Q: The target is a DUF1573 domain-containing protein from Flammeovirgaceae, possibly just one domain, with this sequence: MKIITKYILLFSLFLLTSLSHAQENEEDWQELSIQDGVEFVWMKTSSKISGNLNVVIKVKNTNPYKVFVAFEPTFICSEDKEENQPKEEIYLEADTEPSLHSFRVCTLENEPSVELKNLIIRKEN

The starting binder is a 92-residue minibinder: MRWRIYIEYRKGNKPKPIYIDSSDEEFLLDAIEVAIDELRKKGILDFYIYGVNDETDPEETEKMRKVLERLKELVKEFFDDASVFFAEIESR

Here is the predicted structure of the unmutated complex.
């Protein structure tokens, strides 16, 4: 094993230990909505790639059938500031294949809140 | 234009895709990073990332290619000897 690889493995092991503690008791995902067997959760995250603070919405179909989902996320950054996002439209297969949707919103505010407007969930054949 | 990224892994004999859709390159990268972190939390280190582009615009296709290249470099940094496979773009 190369010396650089050993250092990377040690660093990775340290990171995995930290993540394990967070994963076991603290999920960053917050419940947003559960409707018609479709679960919506969200979290605020910091990207290592872009350096941005973002909001990610995860959509999960718990139905035994395919669904069409459409929604318009609205982010409330403060009492005086809302950031609306374009409509998202997705098809989710049965047996839960999550869809992730990321948004760069409220970049200077600490705690956005999220609303889903015009939510449509339709069973597909 | 909508860009669709799939991160596909296997559980048993069945492929399991994670779907990511966005019209913005920066948002795609952020969502893909979250998906990779979710897989790592589950101990999944073998997965396949590919983009699907229903658009024929070459400029949008090149943007997707660049996103996949940046993702490839990020994954290499954390998964030096992982069995991660990348495809740039699949037309459908």
């Amino acid at each position: 094993m190369k010396i650089i690889t050993k250092y990377i493995l040690l660093f990775s092991l340290f990171l995995l230990t930290s993540l394990s503690h967070a994963q076991e008791n603290e999920e960053d995902w917050q419940e947003l909505s559960i409707q018609d067997g479709v679960e919506f959760v969200w979290m605020k995250t910091s990207s290592k790639i872009s350096g941005n603070l973002n909001v990610v919405i995860k959509v999960k179909n718990t139905n035994p059938y395919k669904v069409f989902v459409a929604f318009e996320p609205t982010f409330i950054c403060s009492e005086d500031k809302e950031e609306n996002q374009p409509k998202e439209e997705i098809y989710l297969e049965a047996d839960t294949e999550p869809s992730l949707h990321s948004f760069r919103v409220c970049t200077l505010e600490n705690e956005p809140s999220v609303e889903l407007k015009n939510l449509i969930i339709r069973k597909e054949n | 234009m909508r860009w669709r990224i799939y991160i596909e892994y296997r559980k048993g004999n069945k492929p399991k895709p994670i779907y990511i859709d966005s019209s913005d390159e920066e948002f795609l990268l952020d969502a893909i990073e979250v998906a990779i972190d979710e897989l790592r939390k589950k101990g999944i280190l073998d997965f396949y990332i590919y983009g699907v582009n229903d658009e024929t615009d070459p400029e949008e296709t090149e943007k997707m290619r660049k996103v996949l290249e940046r993702l490839k470099e990020l994954v290499k940094e954390f998964f030096d000897d992982a069995s991660v496979f990348f495809a740039e773009i699949e037309s459908r």

Where do they meet?

A: The binder's second strand pairs with the target strand around Leu100, while its first helix lies across the target's sheet and the loop near Ile49. All structures and binding outcomes here are computed, not measured. Each variant is compared with the template, the best design so far. Mutations are always in the binder, and the partners named for them are the target's.

Q: Glu26 hydrogen-bonds to Asn52, and Leu29 has no steady partner. Is Glu26 to Leu with Leu29 to Arg a predicted upgrade?

A: No, a large predicted downgrade, with no reliable pose. Leucine cannot make that hydrogen bond, though the arginine may share the blame.

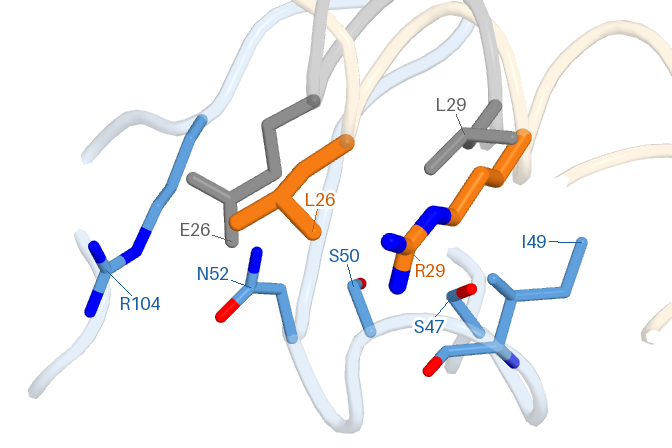
Glu26 to Leu and Leu29 to Arg near target Ile49 and Asn52, with old side chains gray, new ones orange and target residues blue. Throughout, dashed lines are the polar contacts of just the one model drawn; the text follows the consensus of the predictions, so the two can differ.

Q: Phe27 rests against Ser102, Phe103 and Arg104; Lys41 has no steady partner. Could Phe27 to Ile with Lys41 to Phe tighten the modelled hold?

A: No, it is much looser, and the placement becomes uncertain. Branched isoleucine may fit poorly against the target strand.

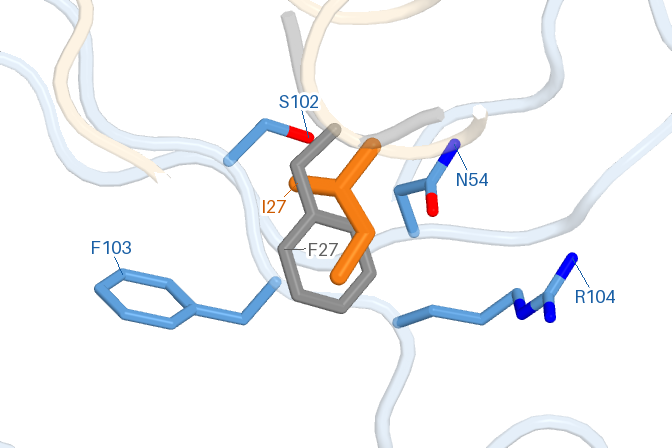
Phe27 to Ile beside target Ser102, Phe103 and Arg104.

Q: Ile20 contacts Leu100, and Asp21 sits near Glu88. Which way do Ile20 to Val and Asp21 to Ala move predicted binding?

A: Sharply upward, making this the template. Val20 only grazes Leu100, but Ala21 touches His101 and forms backbone hydrogen bonds with Leu100 and Ser102. Removing repulsion between two acids plausibly lets the strands pair further, though neither mutation appears alone.

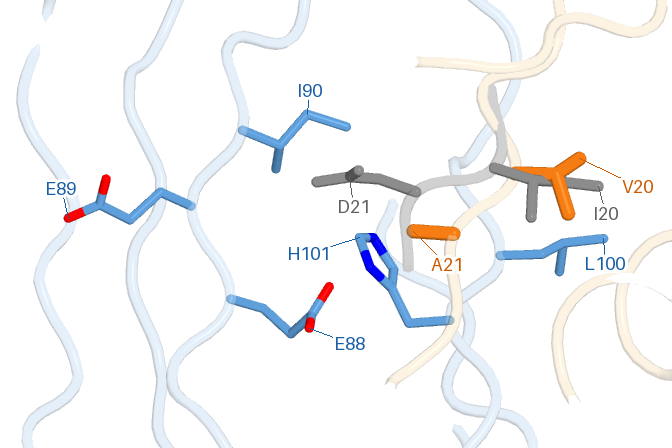
Asp21 to Ala and Ile20 to Val near target Glu88, Leu100 and His101.

Q: Asp30 hydrogen-bonds to Ser47, Ser50, Asn52 and Asn54. Glu38 lies against Trp29, near the target's Glu26. Is Asp30 to Ser with Glu38 to Phe an expected upgrade?

A: No, a steep predicted downgrade. Ser30 keeps only Asn54, and Phe38 finds no steady partner. Serine is probably too short to span that polar cluster.

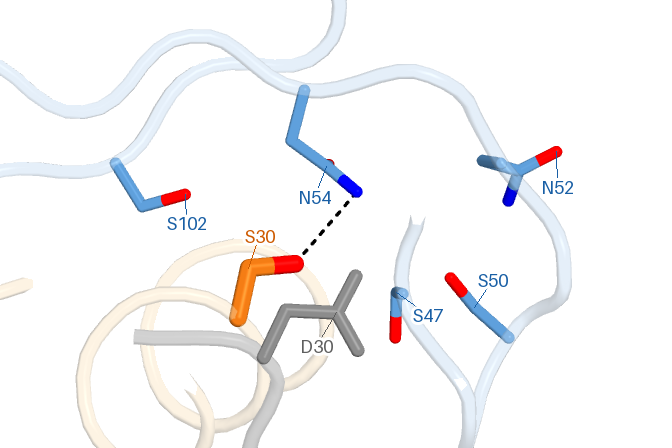
Asp30 to Ser among target Ser47, Ser50, Asn52 and Asn54.

Q: Tyr19 lies over Ile90, Ser99 and His101, and the binder's Glu26 bonds to Asn52. Could Tyr19 to Phe with Glu26 to His strengthen the predicted grip?

A: No, it is modelled as looser. Phe19 keeps the tyrosine's contacts while His26 has no steady ones, so losing the acid is the likelier cause.

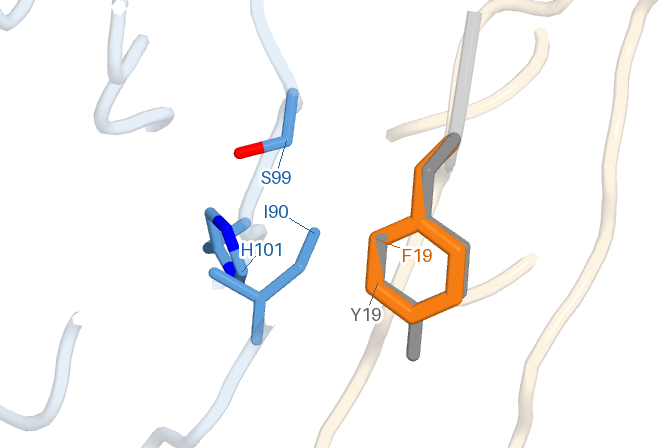
Tyr19 to Phe beside target Ile90, Ser99 and His101.

Q: Ala21 pairs with the target strand and touches His101; Arg70 has no steady partner. Where do Ala21 to Glu and Arg70 to Leu take computed binding?

A: Far downward, with no dependable pose. An acid at 21 probably restores the repulsion with Glu88.

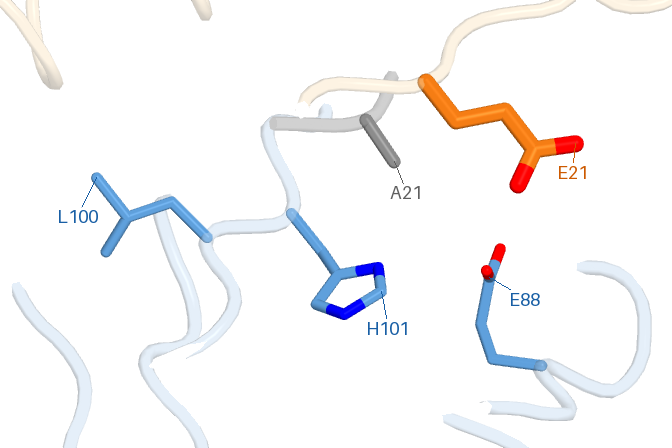
Ala21 to Glu near target Glu88, Leu100 and His101.

Q: Glu33 hydrogen-bonds to Ser47 and the Lys48 backbone, and Phe78 touches Ile49. Does Glu33 to Ala with Phe78 to Tyr improve the prediction?

A: No, it is a large downgrade. Ala33 touches Ile49 instead, and Tyr78 only brushes Lys48. Alanine may be too short to support this loop.

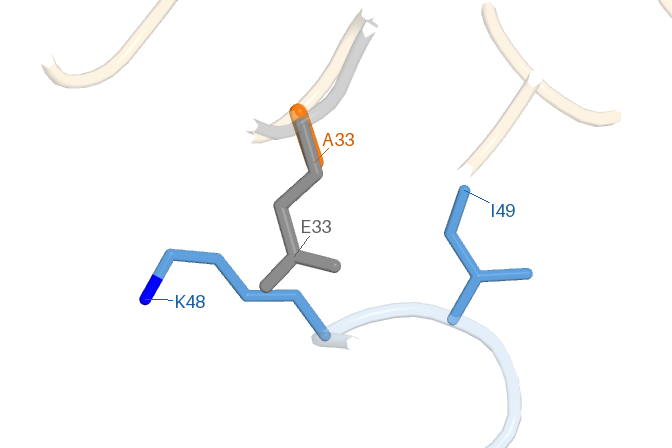
Glu33 to Ala beside target Lys48 and Ile49.

Q: Lys41 now hydrogen-bonds to Asn25, and Lys42 skims Glu97. Could Lys41 to His with Lys42 to Leu give a tighter predicted hold?

A: No, a much looser one. His41 loses Asn25, Leu42 grazes Leu100, and the binder shifts, giving up bonds to Asp95 and Glu97. Positive charge may suit this acidic neighborhood.

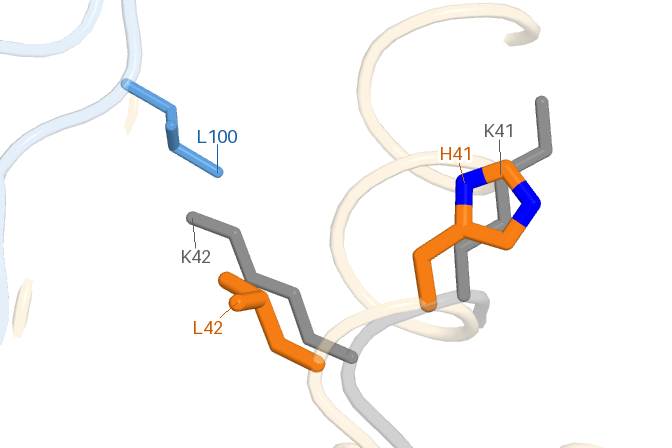
Lys41 to His and Lys42 to Leu, shown with target Leu100.

Q: Ile18 contacts Glu97 and Leu100, and Asp30 bonds to its serine and asparagine cluster. In what direction do Ile18 to Ala and Asp30 to Asn move modelled binding?

A: Steeply downward. Ala18 loses Leu100, and Asn30 hydrogen-bonds only to Asn54 and Ser102. Both the lost bulk and the lost carboxylate could matter.

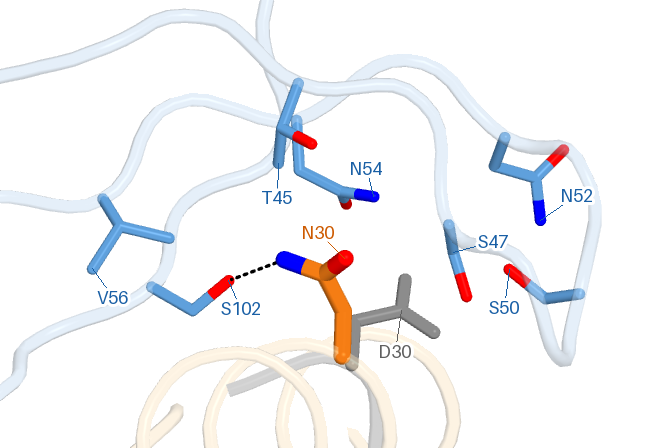
Asp30 to Asn near target Ser47, Asn54 and Ser102.

Q: Lys16 forms a salt bridge with Asp95, and Phe27 contacts Asn52, Asn54, Phe103 and Arg104. Is Lys16 to Arg with Phe27 to Ala a predicted upgrade?

A: Yes, a predicted upgrade, and the new template. The pose shifts, Arg16 bridges both Asp95 and Glu97, and Ala27 hydrogen-bonds to Ser102 through its backbone. Alanine may allow a closer approach than phenylalanine or isoleucine, but the credit cannot be divided.

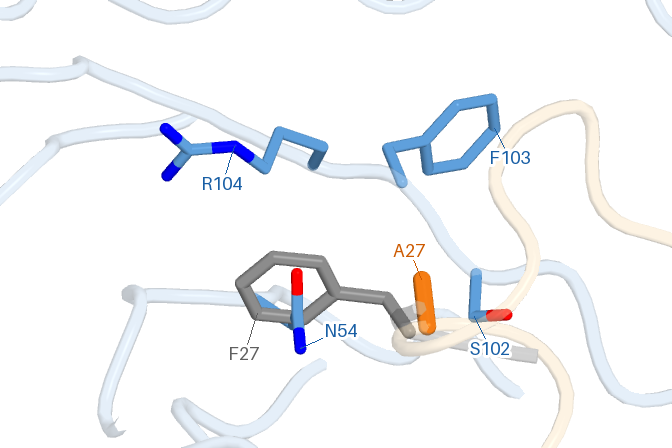
Phe27 to Ala beside target Asn54, Ser102 and Phe103.

Q: Tyr19 still covers Ile90, Ser99 and His101, while Glu33 now makes a salt bridge with Lys48. Could Tyr19 to Trp with Glu33 to Leu tighten the expected hold?

A: Yes, it is modelled as tighter, and both mutations carry forward. Trp19 keeps Ile90 and the backbone pairing with Leu100, and Leu33 leans on Lys48. Elsewhere, the binder's Glu26 gains a salt bridge with Arg104. Leucine, unlike alanine, may be long enough to cover the lysine's nonpolar stem.

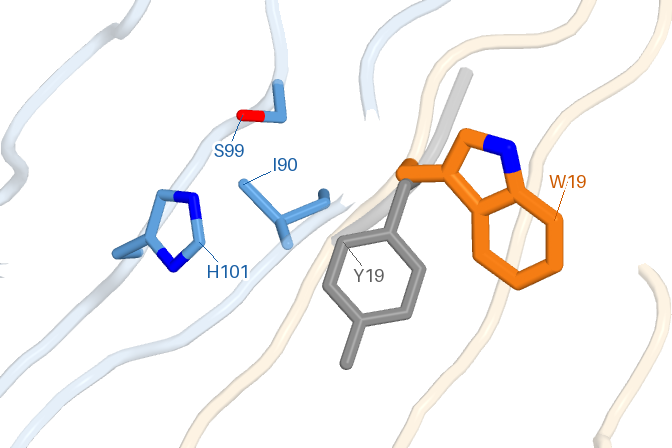
Tyr19 to Trp beside target Ile90, Ser99 and His101.

Q: Pro17 grazes Thr96 and Glu97. Besides Arg104, Glu26 touches Ile49 and hydrogen-bonds to Ser47 and Ser50. Which way do Pro17 to Ala and Glu26 to Asp move predicted binding?

A: It stays about level, so the template stands. Ala17 remains marginal, and Asp26 keeps both serines, trading Arg104 and Ile49 for Asn54. Either acid seems to serve.

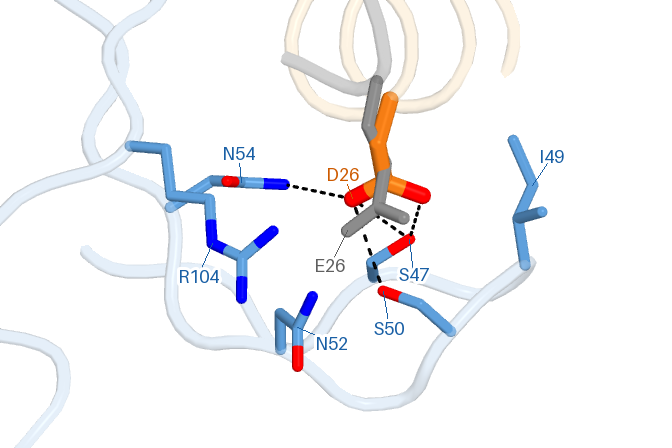
Glu26 to Asp near target Ser47, Ser50, Asn54 and Arg104.

Q: Ser22 hydrogen-bonds to Ser102, and Asp30 to Ser47, Asn54 and the Lys48 backbone. Is Ser22 to Leu with Asp30 to Tyr a computed upgrade?

A: No, a major predicted downgrade, without a trustworthy pose. Both put bulk where small polar groups fit, which probably crowds the interface.

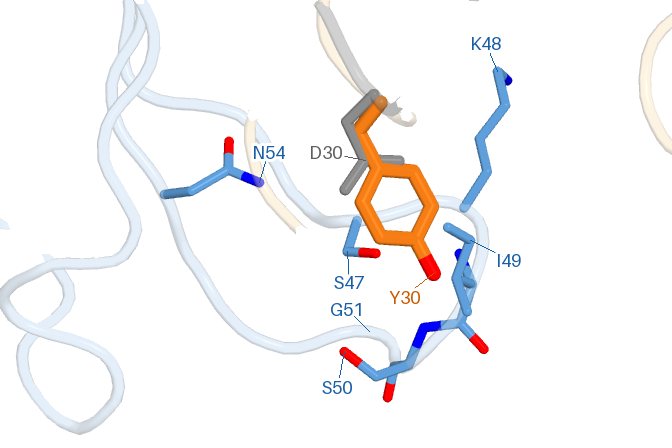
Asp30 to Tyr near target Ser47, Lys48 and Asn54.

Q: Ile18 rests on Glu97, while Glu38 hydrogen-bonds to Trp29 and pairs with Lys58. Could Ile18 to Asn with Glu38 to Trp firm up the predicted hold?

A: No, it loosens greatly, and no convincing pose emerges. Tryptophan cannot keep the salt bridge, and asparagine tends to weaken strands; either could be responsible.

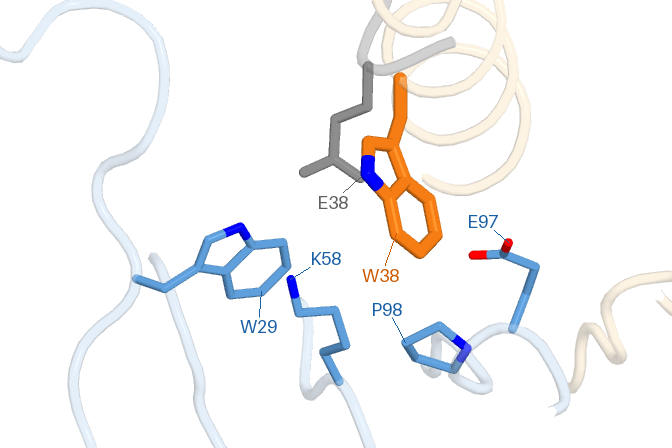
Glu38 to Trp beside target Trp29 and Lys58.

Q: Pro17 skims Thr96 and Glu97, and Asp24 lies against Arg104. Where do Pro17 to Ala and Asp24 to Met send expected binding?

A: Far downward, leaving the pose unresolved. Ala17 was tolerated earlier, so suspicion falls on Met24, which removes a negative charge beside the arginine.

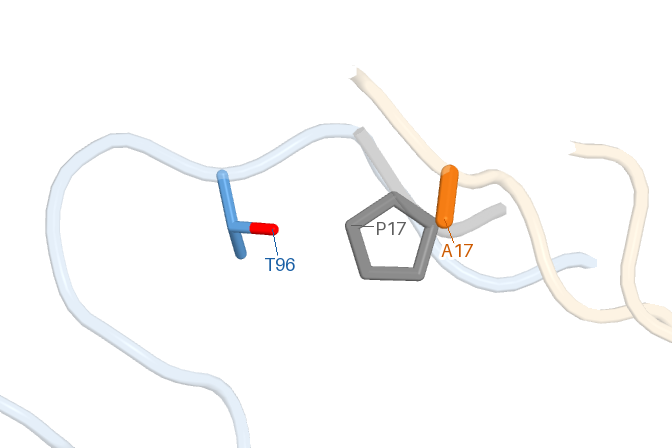
Pro17 to Ala beside target Thr96.

Q: Ile18 contacts Glu97, and Val20 contacts Leu100. Is Ile18 to Lys with Val20 to Glu an upgrade in the model?

A: No, a large predicted downgrade. The binder shifts, Lys18 only brushes Thr96 to Pro98, and Glu20 takes over Trp19's backbone pairing with Leu100. Arg16 loses both salt bridges. Charges on this nonpolar face likely push the strand out of register.

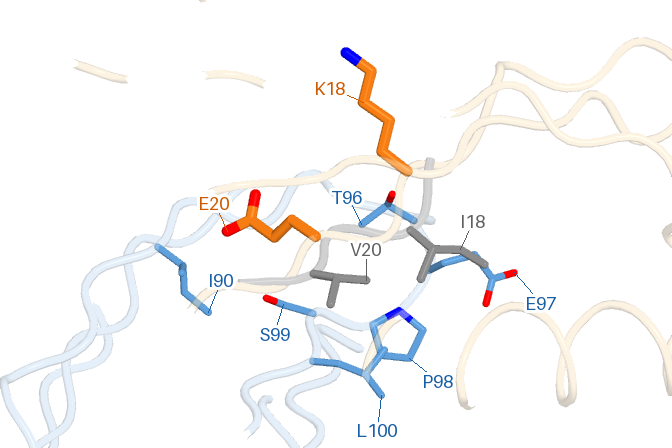
Val20 to Glu and Ile18 to Lys along target Thr96 to Leu100.

Q: Ser22 bonds to Ser102, and Arg70 just reaches Ile49. Could Ser22 to Lys with Arg70 to Ala give a tighter modelled hold?

A: No, a far looser one, with no credible pose. Lysine, like leucine, is probably too large at 22, though Ala70 may contribute.

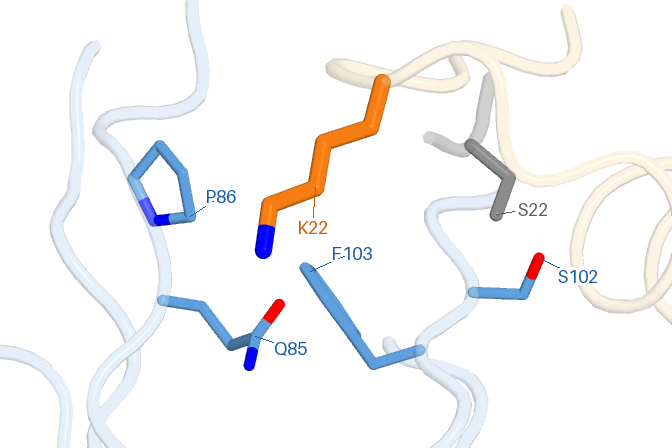
Ser22 to Lys near target Pro86, Ser102 and Phe103.

Q: Which design is best overall?

A: The template carrying Arg16, Trp19, Val20, Ala21, Ala27 and Leu33. It has a confident modelled interface and far better predicted binding than the start: MRWRIYIEYRKGNKPRPIWVASSDEEALLDAILVAIDELRKKGILDFYIYGVNDETDPEETEKMRKVLERLKELVKEFFDDASVFFAEIESR

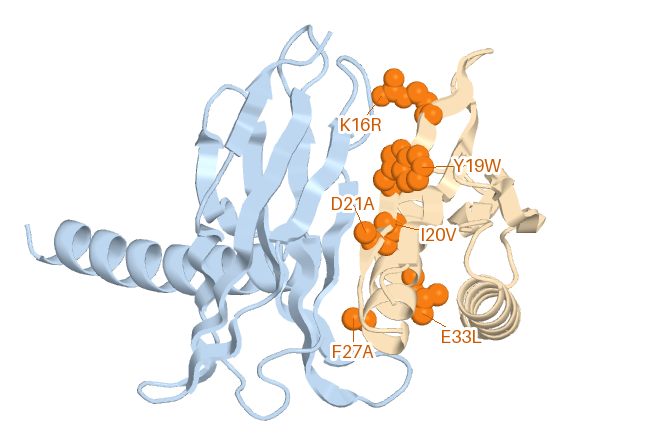
The final complex, with the target pale blue, the binder pale orange and side chains that differ from the start as orange spheres.

Q: What does this target want from a binder?

A: Mutations came in pairs, so single-position lessons are inferences. The predictions favor a strand paired with the target's Leu100 and Ser102. Along it, they favor arginine at binder position 16 for Asp95 and Glu97, nonpolar residues at 18 and 20, an aromatic at 19 over Ile90, alanine at 21 and serine at 22.

In the following loop and helix, they favor aspartate at 24 near Arg104, either acid at 26, alanine at 27, aspartate at 30 for Ser47 and Asn54, leucine at 33 against Lys48, and glutamate at 38 for Trp29 and Lys58. They argue against an acid at 21 near Glu88, charges at 18 and 20, bulk at 22, and giving up the acids at 24, 26, 30 and 38.